A nanobody against a Chloroflexota retroviral aspartyl protease

The surface this nanobody is modelled to cover is made mostly of strands and loops, with a little helix, and mixes aliphatic and aromatic side chains with acidic groups and an arginine. It belongs to a retroviral aspartyl protease from a Chloroflexota bacterium, and the sequence here may be just one domain of that protein.

Target sequence: MGTFNVTVEVAAGPDGPFEAMEALVDTGATFSLVPASILRRLGIEPTHRRRFMIADGSSVERDAGWGMFRIDGLESPSLVIFGDEGAWPLLGAFTLEAFGLGVDPVQQELIPVDGYLVGIRMDNGS

Starting nanobody (VHH, 120 residues): DVQLVESGGGLVQPGGSLRLSCAASGFTFDTSIMGWFRQAPGKEREFIGSIMWDSKSTFYAVSEKGRFTISRDNSKNTLYLQMNSLRPEDTAVYYCAASSYYDFDGYSYWGQGTLVTVSS

Backbone model:
């Protein structure tokens, strides 16, 4: 389980101000998560709620909103989950995809990846 | 069973320092996120900070202004809180907490707390 921290910056919009934080890269998490107190301090307001299954089989709902993320000088809006106070910030799959980033688990770093513009078509010329 | 036992609380004068300890057992300490919280009389429990299992990555509440330092020793299953420049407002019961994993439940295990009183 080669998880690692990266520095990310978060703001309410492209004009900032941005706040830097260490986020745990977790490709098993669908969405990025930041403690609610930080998001509200930045002026990010929740826009909807999302439901998640937790380890004991029960579910939980959390507020979700939109933040501007900055990673290595690149910026993109991303969905972010309002976490409990004291939760460690997470960098999840949604944000990584928005940046076109993947994980090198051996070197424990983010790497550029390409996506598909259109799906792969199977040509059956039998 | 999981146990978290805080120690090192007591009476200290304003401007003083105190080091709290938390002895942990019954779970895999060296793969857990560990945190410190406090609760003053009549107030809600408040997050102080946390430390990742790498013993280096830390995350602090902004209100602490660098007066508190969290550390851990994974070989002794022990979490520490060094508190400097203490103020009467720091008077509270201080709690050690552990997260068994990262999600929205936050911290699953809690100690009984240790009282810190800052008074002249």

Nothing here is measured: the structures and the effects on binding are all computational predictions. Residues are numbered sequentially along each chain, without an antibody numbering scheme. Each design is built from and compared with the best one so far, called the parent sequence. The starting nanobody has no reliable placement on the target, so its contacts are unknown.

1. W53Y shrinks an aromatic side chain in CDR2, and Y107Q replaces a CDR3 ring with an amide. Neither original residue has a known partner on the target. The modelled interface deteriorates, and both substitutions are dropped. The variant cannot be placed reliably either, so contacts offer no explanation.

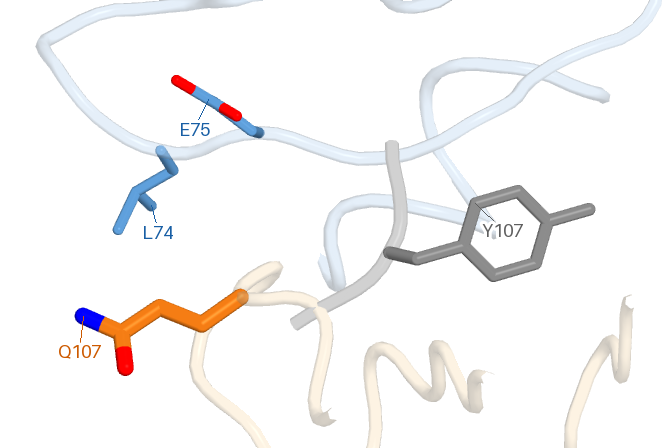
Y107Q near target Leu74 and Glu75, with the old binder laid onto the new pose, the old side chain in gray, the new one in orange and target residues in blue. The close-ups each come from a single predicted structure, whose polar contacts are dashed; the text goes by what most predictions agree on, which may be fewer bonds.

2. I51T puts a small polar residue in place of a hydrophobic one in CDR2, while D103N removes a negative charge from CDR3. The result is a poorer modelled interface, and the parent sequence stays. With the binding mode still uncertain, the two effects cannot be separated.

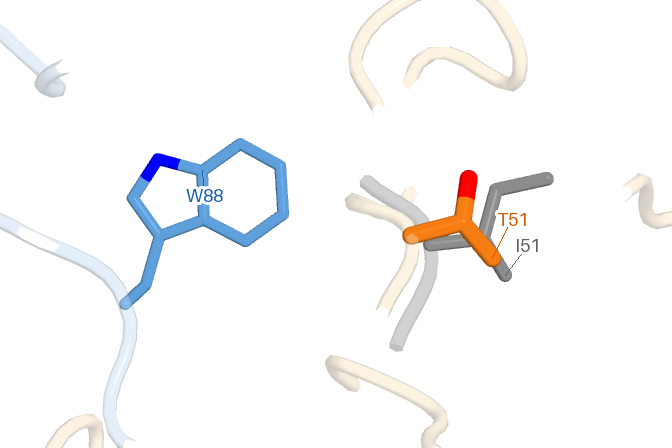
The binder's I51T substitution, shown with target Trp88.

3. D54Q and S57E together move an acidic group along CDR2 and lengthen both side chains. The modelled interface gets worse, so the pair is discarded. There is no trustworthy geometry from which to draw a reason.

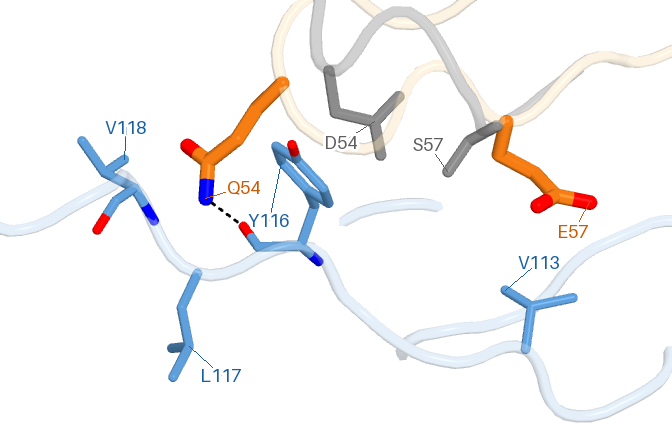
S57E and D54Q with target Val113, Tyr116, Leu117 and Val118, the old binder overlaid on the new pose.

4. S50V replaces a CDR2 hydroxyl with a branched hydrophobic group, and Y102E turns a CDR3 aromatic into an acid. Again the modelled interface deteriorates, and neither is kept. How this variant would sit on the target is unresolved.

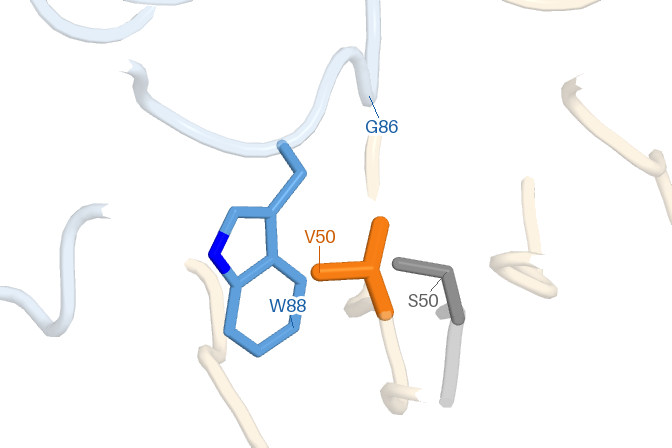
The binder's S50V substitution, shown with target Gly86 and Trp88.

5. M52N in CDR2 and Y101E in CDR3 both trade nonpolar surface for polar groups. The modelled interface falls behind that of the parent sequence, which is retained. Losing surface that could be buried is a possible cause, but no dependable contacts support it.

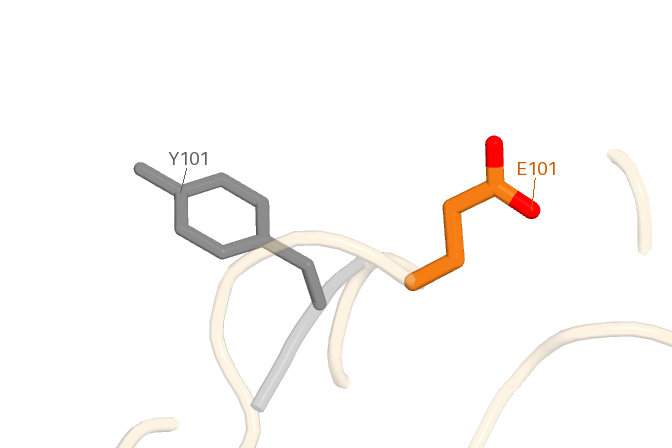
Y101E with the old binder laid onto the new pose and no target residue near enough to draw.

6. I51V, S57P and T58I reshape CDR2, where the proline restricts the backbone, and Y107R adds a positive charge to CDR3. Together they worsen the modelled interface and are set aside. The placement remains too uncertain to show why.

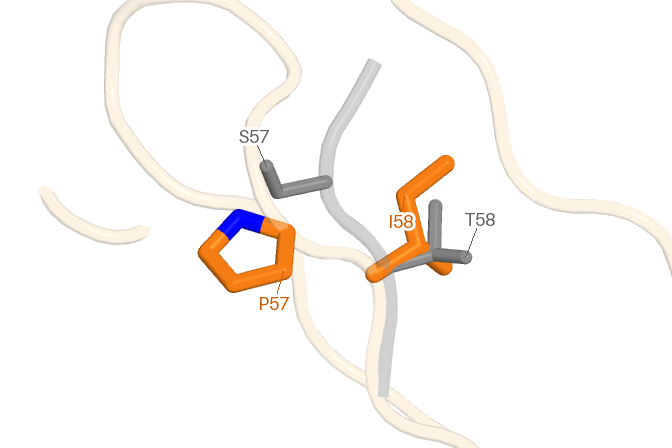
S57P and T58I with the old binder superimposed on the new pose and no target residue within drawing range.

7. S50V is now paired with F104E, which exchanges a hydrophobic CDR3 ring for a carboxylate. The modelled interface deteriorates, leaving the parent sequence in place. Both designs containing S50V also lose an aromatic and dock ambiguously, so the valine itself cannot be judged.

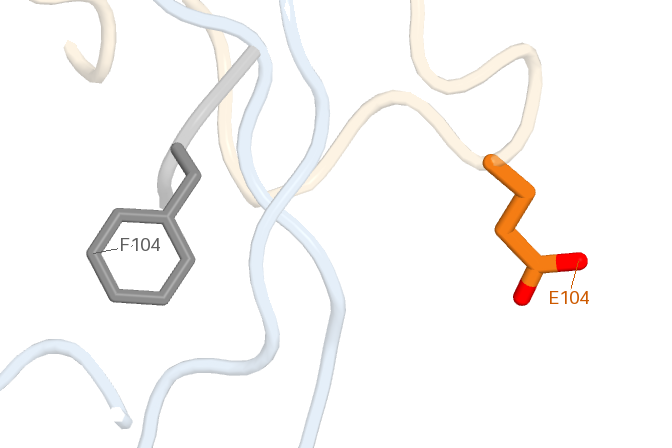
F104E after overlaying the old binder on the new pose, with no target residue close enough to show.

8. Y102M, D103E, D105H and Y107Q rewrite much of CDR3, removing two tyrosines, lengthening one acid and replacing another with histidine. This gives a worse modelled interface, and nothing is carried forward. No credible binding mode emerges to explain it.

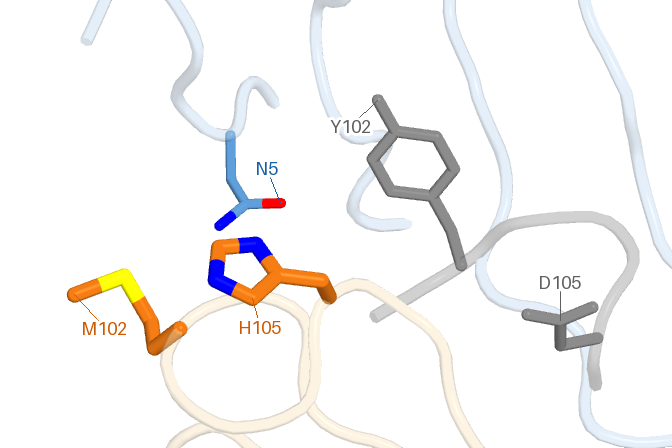
D105H and Y102M with target Asn5, the old binder laid onto the new pose.

9. F104D and Y107Q replace two CDR3 rings with an acid and an amide. The modelled interface declines, the placement stays unresolved, and both are rejected. Every design so far that replaces binder Phe104 or Tyr107 fares worse, which suggests the rings are useful, although neither is ever changed alone.

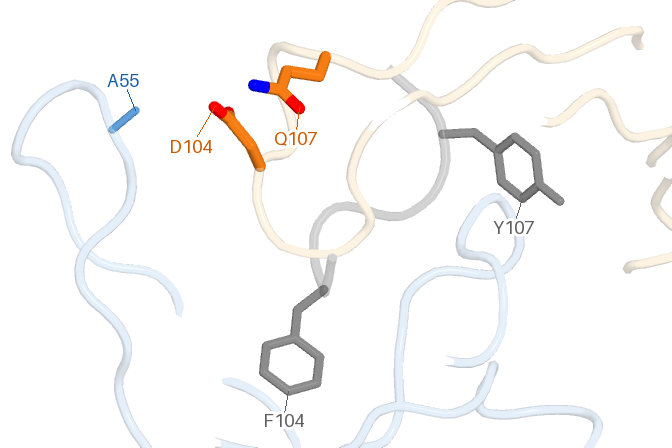
F104D and Y107Q with target Ala55, the old binder overlaid on the new pose.

10. Y102G removes a CDR3 side chain entirely, and D105V swaps an acid for a small hydrophobic residue. Neither old residue has assignable contacts. The modelled interface improves, and this becomes the parent sequence. The nanobody now has a defined position: its Val105 rests against target Leu33 and Arg62, while Gly102 just grazes target Ala55. Valine plausibly suits the leucine and the aliphatic stem of the arginine, and glycine may give the loop room to settle. Either substitution, or both, could be responsible.

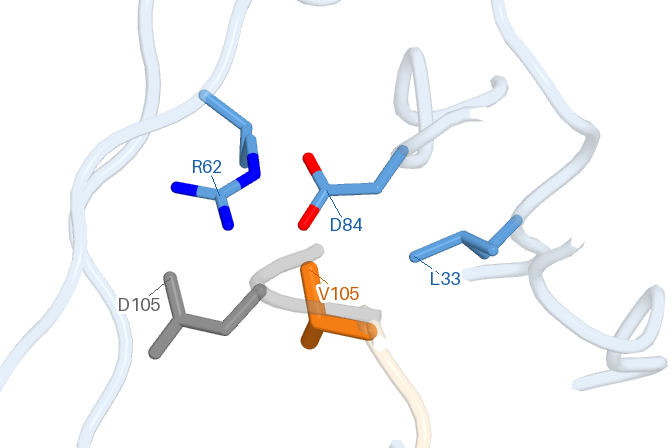
D105V with target Leu33, Arg62 and Asp84, the old binder laid onto the new pose.

11. M52L, S55G, D103N and V105D come together. In the parent sequence, Met52 lies against target Leu24 and Trp88, Ser55 has no consistent partner, Asp103 brushes target Ile54, and Val105 meets target Leu33 and Arg62. The modelled interface is essentially unchanged, so the parent sequence stays. Leu52 keeps Trp88 but loses Leu24, Gly55 remains unengaged, and Asn103 lightly touches target Ile54 and Ala55. Asp105 gives up the valine's packing for a salt bridge to Arg62. That charge pair may offset the lost packing; at least in this combination, valine is not essential at position 105.

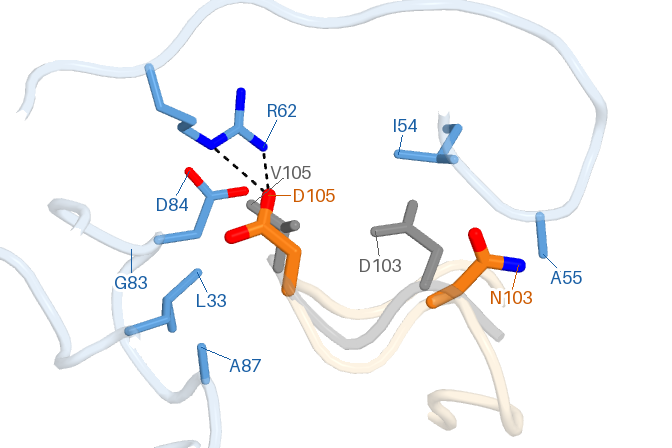
V105D and D103N with target residues including Leu33, Ile54, Ala55 and Arg62.

12. M52N and V105D replace the methionine that contacts target Leu24 and Trp88 and the valine that contacts target Leu33 and Arg62. The modelled interface deteriorates sharply, and the design is discarded. The nanobody no longer has a reliable placement. Since Asp105 is tolerated in design 11, suspicion falls on Asn52, a short polar residue that would be a poor partner for leucine and tryptophan. This remains an inference, because design 11 also carries S55G and D103N.

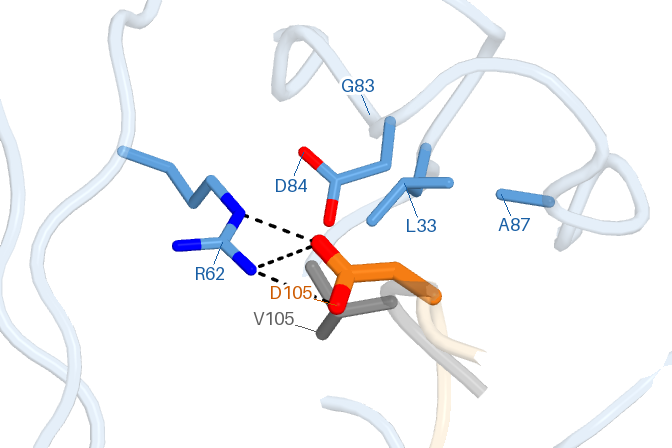
V105D with target Leu33, Arg62, Gly83, Asp84 and Ala87.

13. D103N neutralizes the residue that skims target Ile54, and F104Y adds a hydroxyl to the ring lying on target Leu24 and Leu90. An improved modelled interface follows, and both join the parent sequence. Asn103 now sits more fully against Ile54, while Tyr104 keeps both leucines and forms a hydrogen bond to target Asp26. A neutral amide is probably easier to bury beside isoleucine than a carboxylate, and tyrosine suits a hydrophobic patch with an acid at its edge. The credit cannot be divided, and D103N also appears in designs 2 and 11 without a net gain.

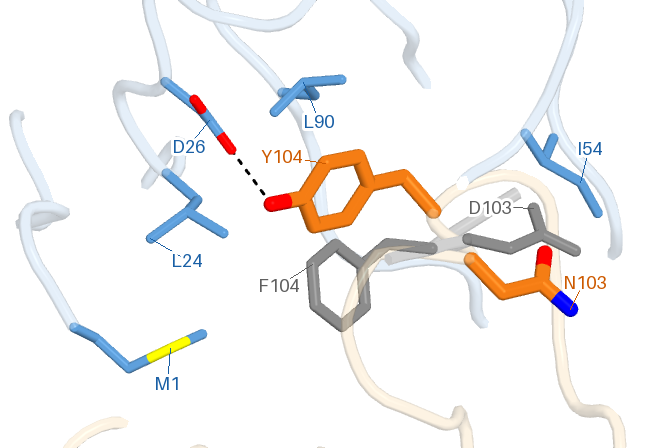
F104Y and D103N with target Met1, Leu24, Asp26, Ile54 and Leu90.

14. M52F in CDR2 is combined with S99L, Y101R and G106T in CDR3. Beforehand, Met52 contacts target Leu24 and Trp88, Ser99 has no regular partner, Tyr101 leans on target Met1, and Gly106 grazes target Asp84 and Ala87. The modelled interface improves greatly, and all four are carried forward. Phe52 holds Leu24 and Trp88 while also reaching target Phe4 and Asn5, and the neighbouring binder Trp53 picks up target Thr3. Leu99 makes only glancing contact with target Gly86 and Trp88, as does Thr106 with target Arg62 and Asp84, and Arg101 has no lasting contact. There are losses too: binder Tyr104 leaves target Leu90, and Val105 loses a backbone-to-backbone hydrogen bond with target Asp84. The likeliest source of the gain is the broad phenyl ring spanning more of the target than methionine does, though the other substitutions may contribute.

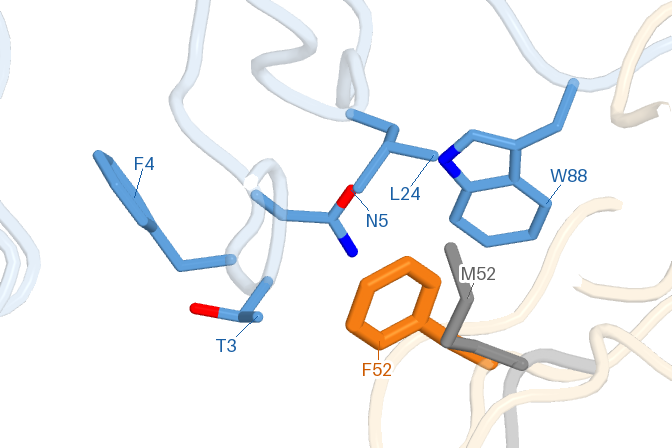
M52F with target Thr3, Phe4, Asn5, Leu24 and Trp88.

15. F52M and G102Y restore two starting residues. In the parent sequence, Phe52 covers target Phe4, Asn5, Leu24 and Trp88, and Gly102 lightly touches target Ile54, Ala55 and Asp56. The modelled interface deteriorates by a wide margin, so neither is kept. Met52 holds only Asn5 and Trp88, and Tyr102, for all its size, merely brushes Ala55. Binder Trp53 loses target Thr3, and Val105 loses target Leu33. New contacts from binder Val62 to target Ser37 and Arg41, and from Tyr104 to target Leu90, do not compensate. The scattered changes suggest that the nanobody shifts, which could reflect the missing ring at 52, the added bulk at 102, or both.

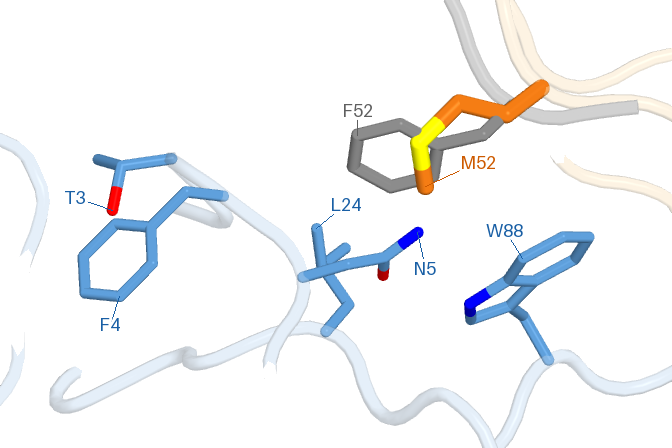
F52M with target Thr3, Phe4, Asn5, Leu24 and Trp88.

The best overall is design 14, which carries M52F, S99L, Y101R, Y102G, D103N, F104Y, D105V and G106T. Its modelled interface is far better than that of the starting nanobody and is predicted with confidence.

Final sequence: DVQLVESGGGLVQPGGSLRLSCAASGFTFDTSIMGWFRQAPGKEREFIGSIFWDSKSTFYAVSEKGRFTISRDNSKNTLYLQMNSLRPEDTAVYYCAALSRGNYVTYSYWGQGTLVTVSS

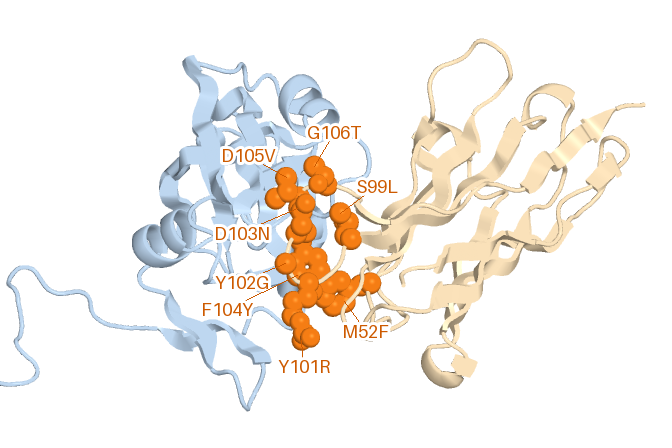
The whole final complex, with the target in pale blue, the binder in pale orange and side chains that differ from the start as orange spheres.

Against this target, the predictions favor a largely aromatic CDR2 face over target Trp88 and Leu24. Binder Ile33, Ser50, Phe52, Ser57 and Phe59 surround Trp88, with Phe59 extending to target Pro35 and Ile38, while Trp53 covers target Thr3 and Leu24. Position 52 appears to need a large hydrophobic side chain: phenylalanine reaches the most surface, and methionine and leucine reach less.

In CDR3, the favored combination is glycine at 102, a neutral amide at 103 against target Ile54, an aromatic ring at 104 on target Leu24, and valine at 105 on target Leu33. Aspartate at 105, paired with target Arg62, is tolerated in one setting. The hydrogen bond from Tyr104 to target Asp26 is not among the final contacts, so the ring has better support than the hydroxyl. Binder Tyr107 and framework Phe47 both rest on target Gly86, and the tyrosine also hydrogen bonds to its backbone.

The predictions argue against a short polar residue at 52, a bulky one at 102, an acid at 104 and the loss of Tyr107. Each of these cautions comes from substitutions made in combination, so none is established for a single position alone.